The target is a DUF7793 domain-containing protein.

Target sequence: MNQQISINKAKFWTDERGILFCEFDNQDVYHKLDIDSVKIYEEAIISLTQGKSMPFLIDARNTRGSFTSKSAKLFAKSKIFKQARICEAFVVNSIKTELLINSFKRIYDPNTPFLVFNDIERALDYCLEAIQRYDEDN

Starting minibinder sequence: HEELRRFFERLMRRGDLTQEEIEDMLFDKVTEILFNEDLTDEEMRELYRVFVEAIDEVRRAFQ

Here is the predicted structure of the unmutated complex.
Amino acid sequence: MNQQISINKAKFWTDERGILFCEFDNQDVYHKLDIDSVKIYEEAIISLTQGKSMPFLIDARNTRGSFTSKSAKLFAKSKIFKQARICEAFVVNSIKTELLINSFKRIYDPNTPFLVFNDIERALDYCLEAIQRYDEDN
Amino acid sequence: HEELRRFFERLMRRGDLTQEEIEDMLFDKVTEILFNEDLTDEEMRELYRVFVEAIDEVRRAFQ
């Protein structure tokens, strides 16, 4: 059983299927993720993935904040995140969060495959299918 | 959505901004509106449509 890393209103873990899970739980609607948070998350990803590429399942249902363009650029240009991500499945419960994600992807990270879901089980299915496709192509 | 459109027009008129600077400012503005104003779902979708159109226009202008 892999370790869970809880840092700065986020939880990160992997499972034996090779999915990286991230759960954000920021209850302050005016809080914006900053540059220091991106660096902390990079360290968690390094520790959990240990050089493997895997799908990310990102649970944003319980978070209320946004992030700045500065943080978005650092996240999108991170070689650590780029090498670790096969794809991303975002789980949301609001159009606001969906549009934040779409806006970010439009400008800063157009190349990483992603989908937005309102059902965590469908997000999980997407990640499992992505693993199968990645293994078949590599 | 009128607020984002007017903001974009002001940015393009300045003439001293790079493509990256304009895109950053548009992203920060659209997220500010999304998270600080009480919008209906339809208003949020229209805001995003304006954002997409603005980004596309910036990218055409700077090619």
């Amino acid at each position: 059983m892999n370790q869970q890393i809880s840092i700065n209103k986020a939880k990160f873990w992997t499972d034996e299927r090779g999915i990286l899970f991230c759960e954000f739980d920021n209850q302050d609607v005016y809080h914006k993720l900053d540059i220091d948070s991106v660096k902390i998350y990079e360290e968690a990803i390094i520790s959990l993935t240990q050089g493997k590429s895997m799908p990310f399942l990102i649970d944003a249902r319980n978070t209320r904040g946004s992030f700045t363009s500065k943080s978005a650029k650092l996240f999108a240009k991170s070689k650590i995140f780029k090498q670790a991500r096969i794809c991303e499945a975002f789980v949301v419960n609001s159009i606001k969060t969906e549009l934040l994600i779409n806006s970010f992807k439009r400008i800063y990270d157009p190349n990483t495959p992603f989908l937005v879901f309102n059902d965590i089980e469908r997000a999980l299915d997407y990640c499992l299918e992505a693993i199968q496709r990645y293994d078949e192509d590599n | 959505h009128e607020e984002l459109r007017r903001f974009f027009e002001r940015l393009m008129r300045r003439g001293d901004l790079t493509q990256e600077e304009i895109e950053d400012m548009l992203f920060d503005k659209v997220t500010e509106i999304l998270f600080n104003e009480d919008l209906t779902d339809e208003e949020m979708r229209e805001l995003y449509r304006v954002f997409v159109e603005a980004i596309d226009e910036v990218r055409r202008a700077f090619q």

All structures and binding outcomes here are computed predictions, and none is a measurement.

## Design 1

Problem: Does changing threonine 31 to methionine and phenylalanine 51 to leucine make this a weaker binder?

Solution: No, predicted binding is essentially unchanged. On binder helix 2, Met31 meets target Leu100 as threonine does. On helix 3, Leu51 keeps the contacts with target Ser103 and Ile107, suggesting that an aromatic ring is dispensable there, although some contacts elsewhere lapse. The starting design remains the parent sequence, on which new replacements are made.

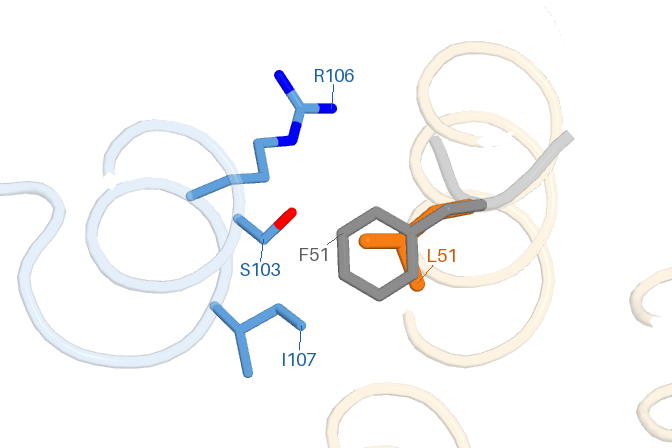
Phenylalanine 51 to leucine, with the old side chain gray, the new one orange, and target Ser103, Arg106 and Ile107 blue. The close-ups each come from a single predicted structure, whose polar contacts are dashed; the text goes by what most predictions agree on, which may be fewer bonds.

## Design 2

Problem: Is changing phenylalanine 27 to methionine, tyrosine 48 to phenylalanine and phenylalanine 51 to leucine likely to harm binding?

Solution: Yes, the predicted harm is large. On binder helix 2, Phe27 spans target Phe67, Thr68, Ser69, Ser103, Phe104, Ile107 and Tyr108, whereas the slimmer methionine loses the stretch from 67 to 69. Binder Phe48 keeps tyrosine's partners, and Leu51 only grazes target Ser103. Losing the ring at 27 is a plausible cause, but it is not tested alone. The parent sequence stands.

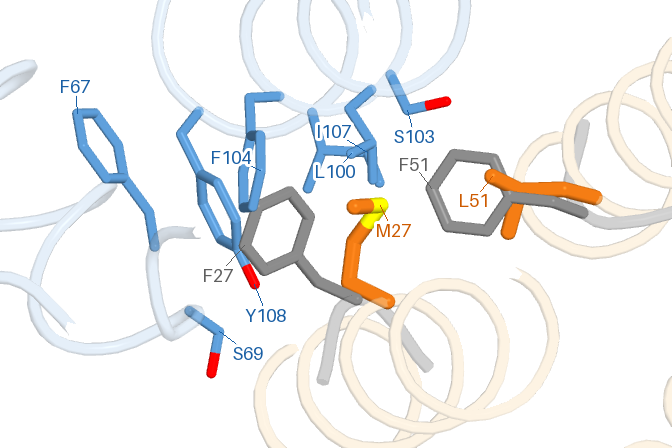
Phenylalanine 27 to methionine and phenylalanine 51 to leucine, with target Phe67, Ser69, Ser103 and Ile107.

## Design 3

Problem: Would the valine 30 to phenylalanine variant bind less well than the parent sequence?

Solution: No, it is predicted to bind better. Valine on binder helix 2 hardly reaches target Ser103, while the larger ring rests against both Ser103 and Leu99. The added nonpolar burial probably outweighs a lost hydrogen bond from the binder's Leu34 backbone to target Lys96. Phe30 joins the parent sequence.

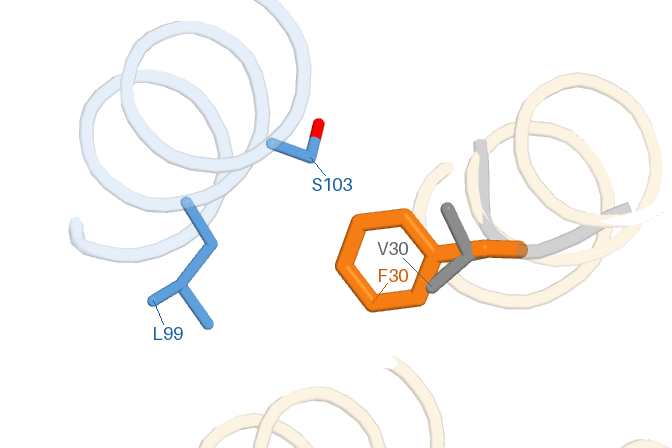
Valine 30 to phenylalanine, with target Leu99 and Ser103.

## Design 4

Problem: Is glutamate 32 to aspartate likely to strengthen binding?

Solution: No, it is predicted to be neutral. Glutamate on binder helix 2 has no lasting partner, and the shorter aspartate forms a salt bridge with target Lys32. The cost of drawing charges away from water may offset the attraction. The replacement is not kept.

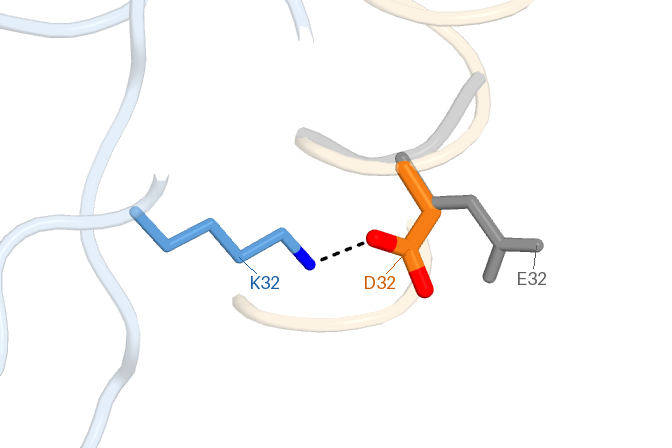
Glutamate 32 to aspartate, with target Lys32.

## Design 5

Problem: Does the variant with arginine 5 to alanine and asparagine 36 to glycine bind less well than the parent sequence?

Solution: No, its modelled binding is better. Position 5 on binder helix 1 has no stable target contact either way, and loop residue 36 gives up a faint touch on target Tyr30. These contacts do not explain the gain. Glycine may ease the loop's turn, but neither replacement is tested alone. Both enter the parent sequence.

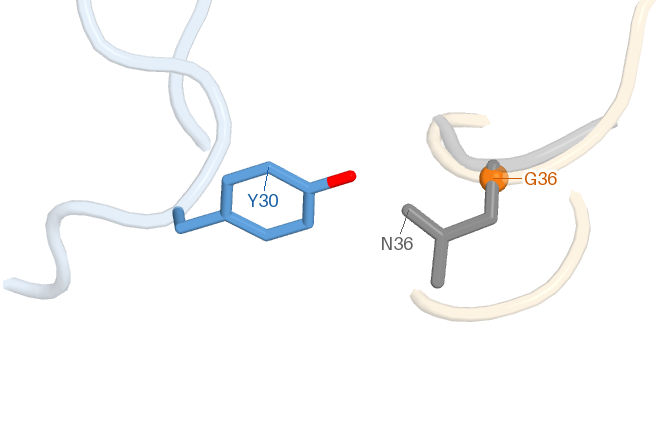
Asparagine 36 to glycine, with target Tyr30.

## Design 6

Problem: Does changing aspartate 24 to phenylalanine, methionine 44 to isoleucine and phenylalanine 51 to alanine make this a weaker binder?

Solution: Yes, far weaker in the prediction. On binder helix 2, Asp24 forms a salt bridge with target Lys73 and a hydrogen bond with target Tyr108. Phenylalanine lies against both but supplies neither bond, though its backbone bonds to target Ser69. On helix 3, Ile44 keeps methionine's contacts, while Ala51 loses target Ser103 and Ile107. Lost charge pairing and lost bulk may both matter. The parent sequence is retained.

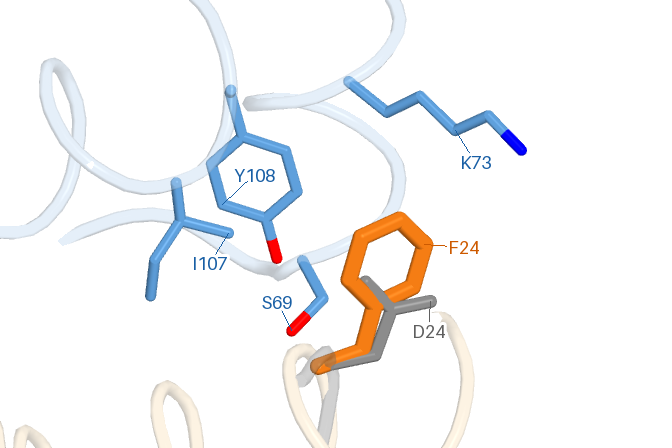
Aspartate 24 to phenylalanine, with target Ser69, Lys73 and Tyr108.

## Design 7

Problem: Is methionine 44 to serine likely to harm binding?

Solution: No, the expected effect is neutral. Methionine leans on target Ile95 and Lys96, which the small serine only brushes. The backbones of binder Leu34 and Glu37 gain hydrogen bonds to target Lys96, perhaps compensating. Met44 stays in the parent sequence.

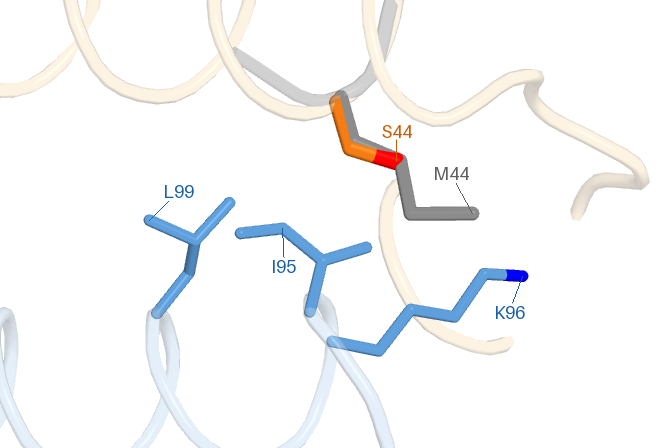
Methionine 44 to serine, with target Ile95, Lys96 and Leu99.

## Design 8

Problem: Would the variant with methionine 44 to serine and glutamate 46 to aspartate bind less well than the parent sequence?

Solution: No, it is predicted to bind about as well. With Ser44, the binder again trades side-chain contact for backbone bonds to target Lys96. Position 46 on helix 3 keeps its charge and still has no steady partner on the target. Neither replacement is kept.

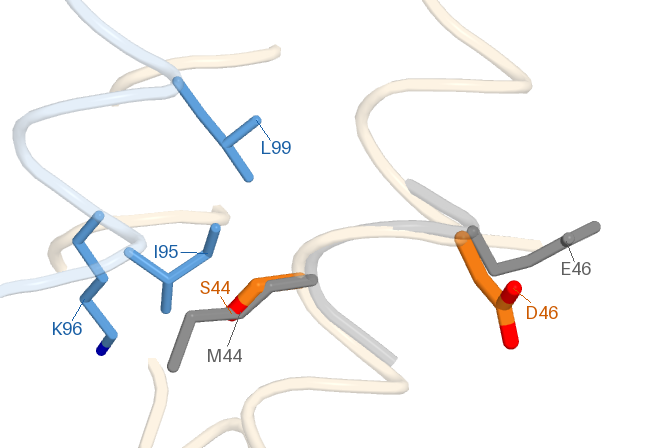
Methionine 44 to serine and glutamate 46 to aspartate, with target Ile95, Lys96 and Leu99.

## Design 9

Problem: Is changing aspartate 24 to glutamine, phenylalanine 27 to isoleucine and phenylalanine 35 to methionine likely to strengthen binding?

Solution: No, it is predicted to weaken it. All three lie on binder helix 2. Uncharged Gln24 keeps the hydrogen bond to target Tyr108 but loses the salt bridge to Lys73. Binder Ile27 misses target residues 67 to 69, and binder Met35 lets go of target Gly65 and Ser66. A looser hold along this loop probably contributes, though the effects cannot be separated. The parent sequence stands.

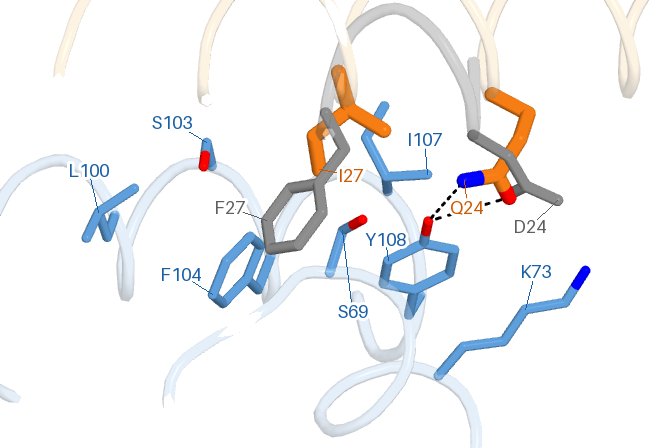
Phenylalanine 27 to isoleucine and aspartate 24 to glutamine, with target Ser69, Lys73, Phe104 and Tyr108.

## Design 10

Problem: Does the variant with methionine 44 to serine, phenylalanine 51 to leucine and glutamate 57 to arginine bind less well than the parent sequence?

Solution: No, computed binding is about the same. Along binder helix 3, Ser44 behaves as before, and Leu51 loses target Ser103 but still covers Ile107. The charge reversal at 57 is probably tolerated because neither side chain engages the target. None is carried forward.

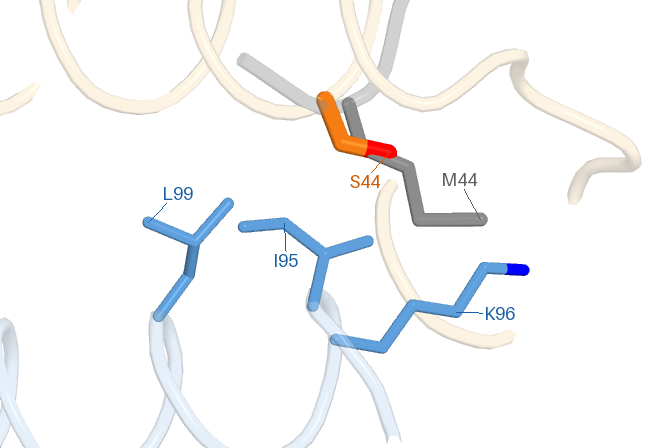
Methionine 44 to serine, beside target Ile95, Lys96 and Leu99.

## Design 11

Problem: Does changing glutamate 32 to aspartate and methionine 44 to serine make this a weaker binder?

Solution: No, predicted binding is essentially unchanged. Binder Asp32 gains its salt bridge to target Lys32. Binder Ser44 loosens contact with target Ile95 and Lys96 as the backbone bonds to that lysine appear. Each replacement looks neutral alone, and so does the pair. The parent sequence stays.

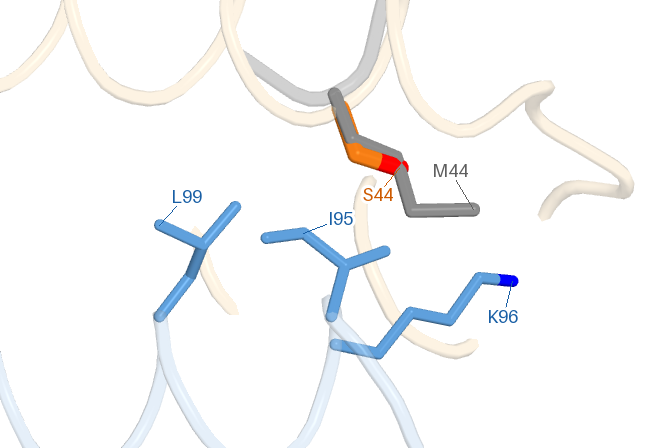
Methionine 44 to serine, near target Ile95, Lys96 and Leu99.

## Design 12

Problem: Is changing histidine 1 to serine, glutamate 32 to aspartate and phenylalanine 51 to leucine likely to harm binding?

Solution: No, it is predicted to be beneficial. The binder's first residue has no lasting target contact in either form. Binder Asp32 pairs with target Lys32, and binder Leu51 leaves target Ser103 but holds Ile107. That isoleucine loses contact with binder Glu23, while its backbone gains a hydrogen bond from binder Arg59. Small effects may add up, but Asp32 and Leu51 each appear in neutral designs and Ser1 is untested alone, so none earns sole credit. All three enter the parent sequence.

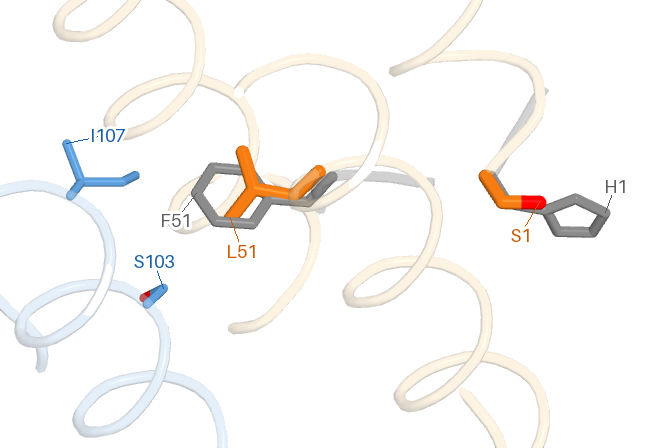
Phenylalanine 51 to leucine and histidine 1 to serine, with target Ser103 and Ile107.

## Design 13

Problem: Would the variant with phenylalanine 27 to isoleucine, aspartate 28 to serine and tyrosine 48 to threonine bind less well than the parent sequence?

Solution: Yes, it is predicted to bind far less well. Binder Ile27 retains only target Phe104, Ile107 and Tyr108. Its neighbour Ser28 loses aspartate's hydrogen bonds to the side chain and backbone of target Ser69. On helix 3, Thr48 reaches target Leu99 but no longer Asn102 or Ser103. Shrinking all three side chains probably strips too much from the interface. The parent sequence is retained.

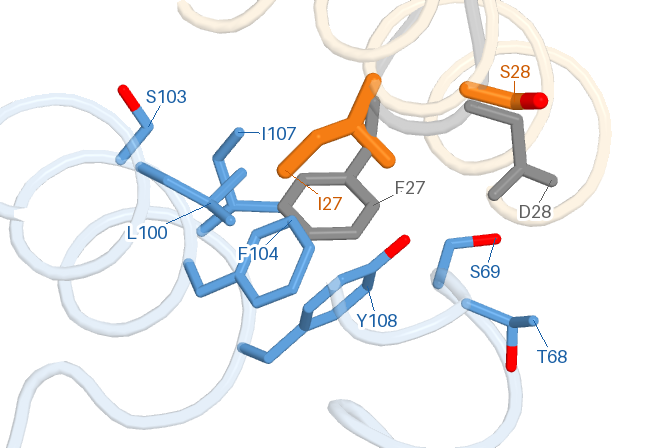
Phenylalanine 27 to isoleucine and aspartate 28 to serine, with target Thr68, Ser69, Phe104 and Tyr108.

## Design 14

Problem: Is changing phenylalanine 27 to histidine and isoleucine 55 to tyrosine likely to strengthen binding?

Solution: No, modelled binding weakens greatly. Binder His27 gains hydrogen bonds to target Ser103 and the Phe67 backbone, but loses the nonpolar Phe104 and Ile107. On binder helix 3, Tyr55 stays against target Ile107 and bonds to Ser103, while binder Leu51 and Arg59 lose their hold on that isoleucine. The new polar bonds seem a poor exchange for hydrophobic contact. Neither replacement is kept.

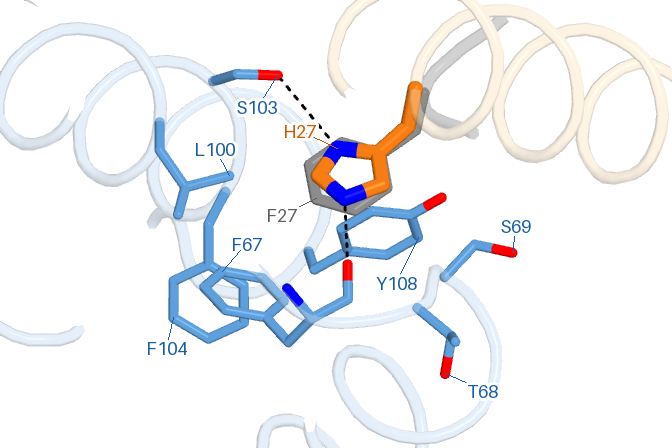
Phenylalanine 27 to histidine, with target Phe67, Ser69, Ser103 and Phe104.

## Design 15

Problem: Does the variant with glutamate 2 to isoleucine, phenylalanine 7 to tyrosine and methionine 44 to alanine bind less well than the parent sequence?

Solution: No, it is expected to bind about as well. Positions 2 and 7 on binder helix 1 do not engage the target before or after. Binder Ala44 keeps target Ile95 and releases Lys96, which again bonds to the binder backbone, possibly making up the loss. The parent sequence stands.

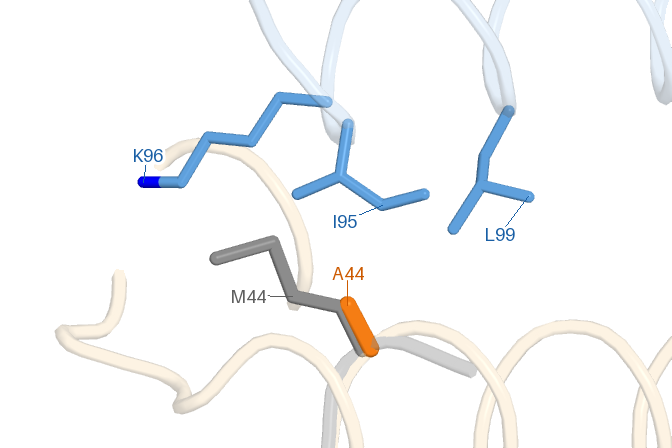
Methionine 44 to alanine, with target Ile95, Lys96 and Leu99.

## Design 16

Problem: Does isoleucine 55 to arginine make this a weaker binder?

Solution: No, predicted binding is about the same. Arginine's long side chain preserves contact with target Ile107 and adds a hydrogen bond to its backbone. However, binder Arg59 loses its bond to that backbone, and binder Asp56 loses its salt bridge to target Arg106. Gains and losses appear to cancel, and Ile55 stays.

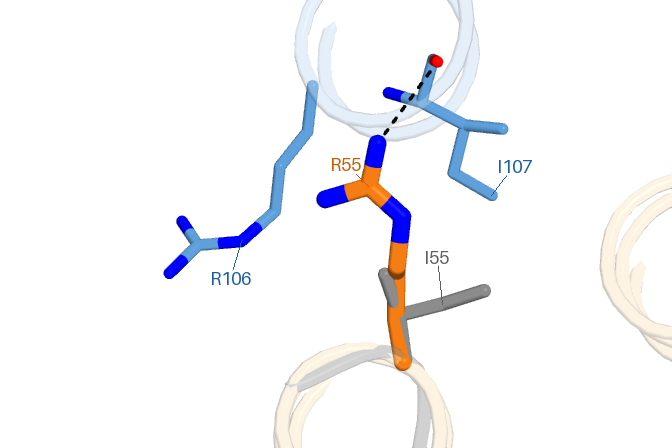
Isoleucine 55 to arginine, with target Arg106 and Ile107.

## What the target wants

Design 12 is the best overall, with far better predicted binding than the start. It carries histidine 1 to serine, arginine 5 to alanine, valine 30 to phenylalanine, glutamate 32 to aspartate, asparagine 36 to glycine and phenylalanine 51 to leucine, and its interface is modelled with confidence.

Final sequence: SEELARFFERLMRRGDLTQEEIEDMLFDKFTDILFGEDLTDEEMRELYRVLVEAIDEVRRAFQ

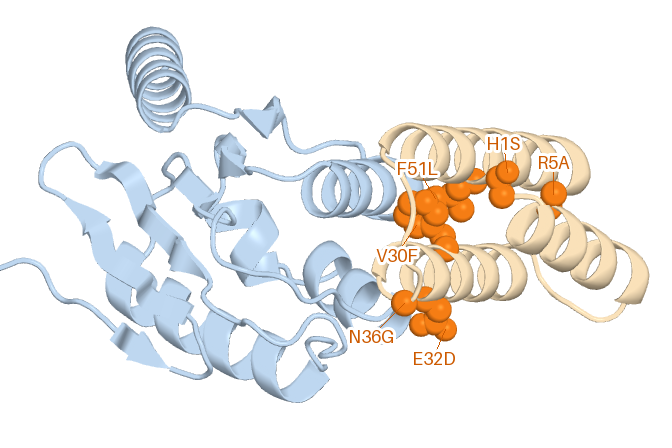
The final complex, with the target pale blue, the binder pale orange and side chains that differ from the start as orange spheres.

The predictions favor large nonpolar side chains along binder helix 2. Phe27 bridges the target's loop around Phe67 and its helix around Phe104, and Phe35 extends the hold on that loop. Phe30, against target Ser103, is the only replacement that helps when made alone. Beside these rings, the favored designs keep Asp24 for target Lys73 and Tyr108, and Asp28 for target Ser69.

On binder helix 3, they keep an aromatic residue at 48 across target Leu99, Asn102 and Ser103, and leucine or phenylalanine at 51 against target Ile107. Position 44 tolerates small side chains, 55 accepts arginine, and 32 on helix 2 takes either acid.

The predictions argue against a smaller or more polar residue at 27: every design replacing Phe27 fares worse, though always alongside other replacements. With the same caveat, they discourage removing the acids at 24 and 28, or cutting 48 to threonine or 51 to alanine. An added salt bridge or hydrogen bond does not by itself ensure better predicted binding.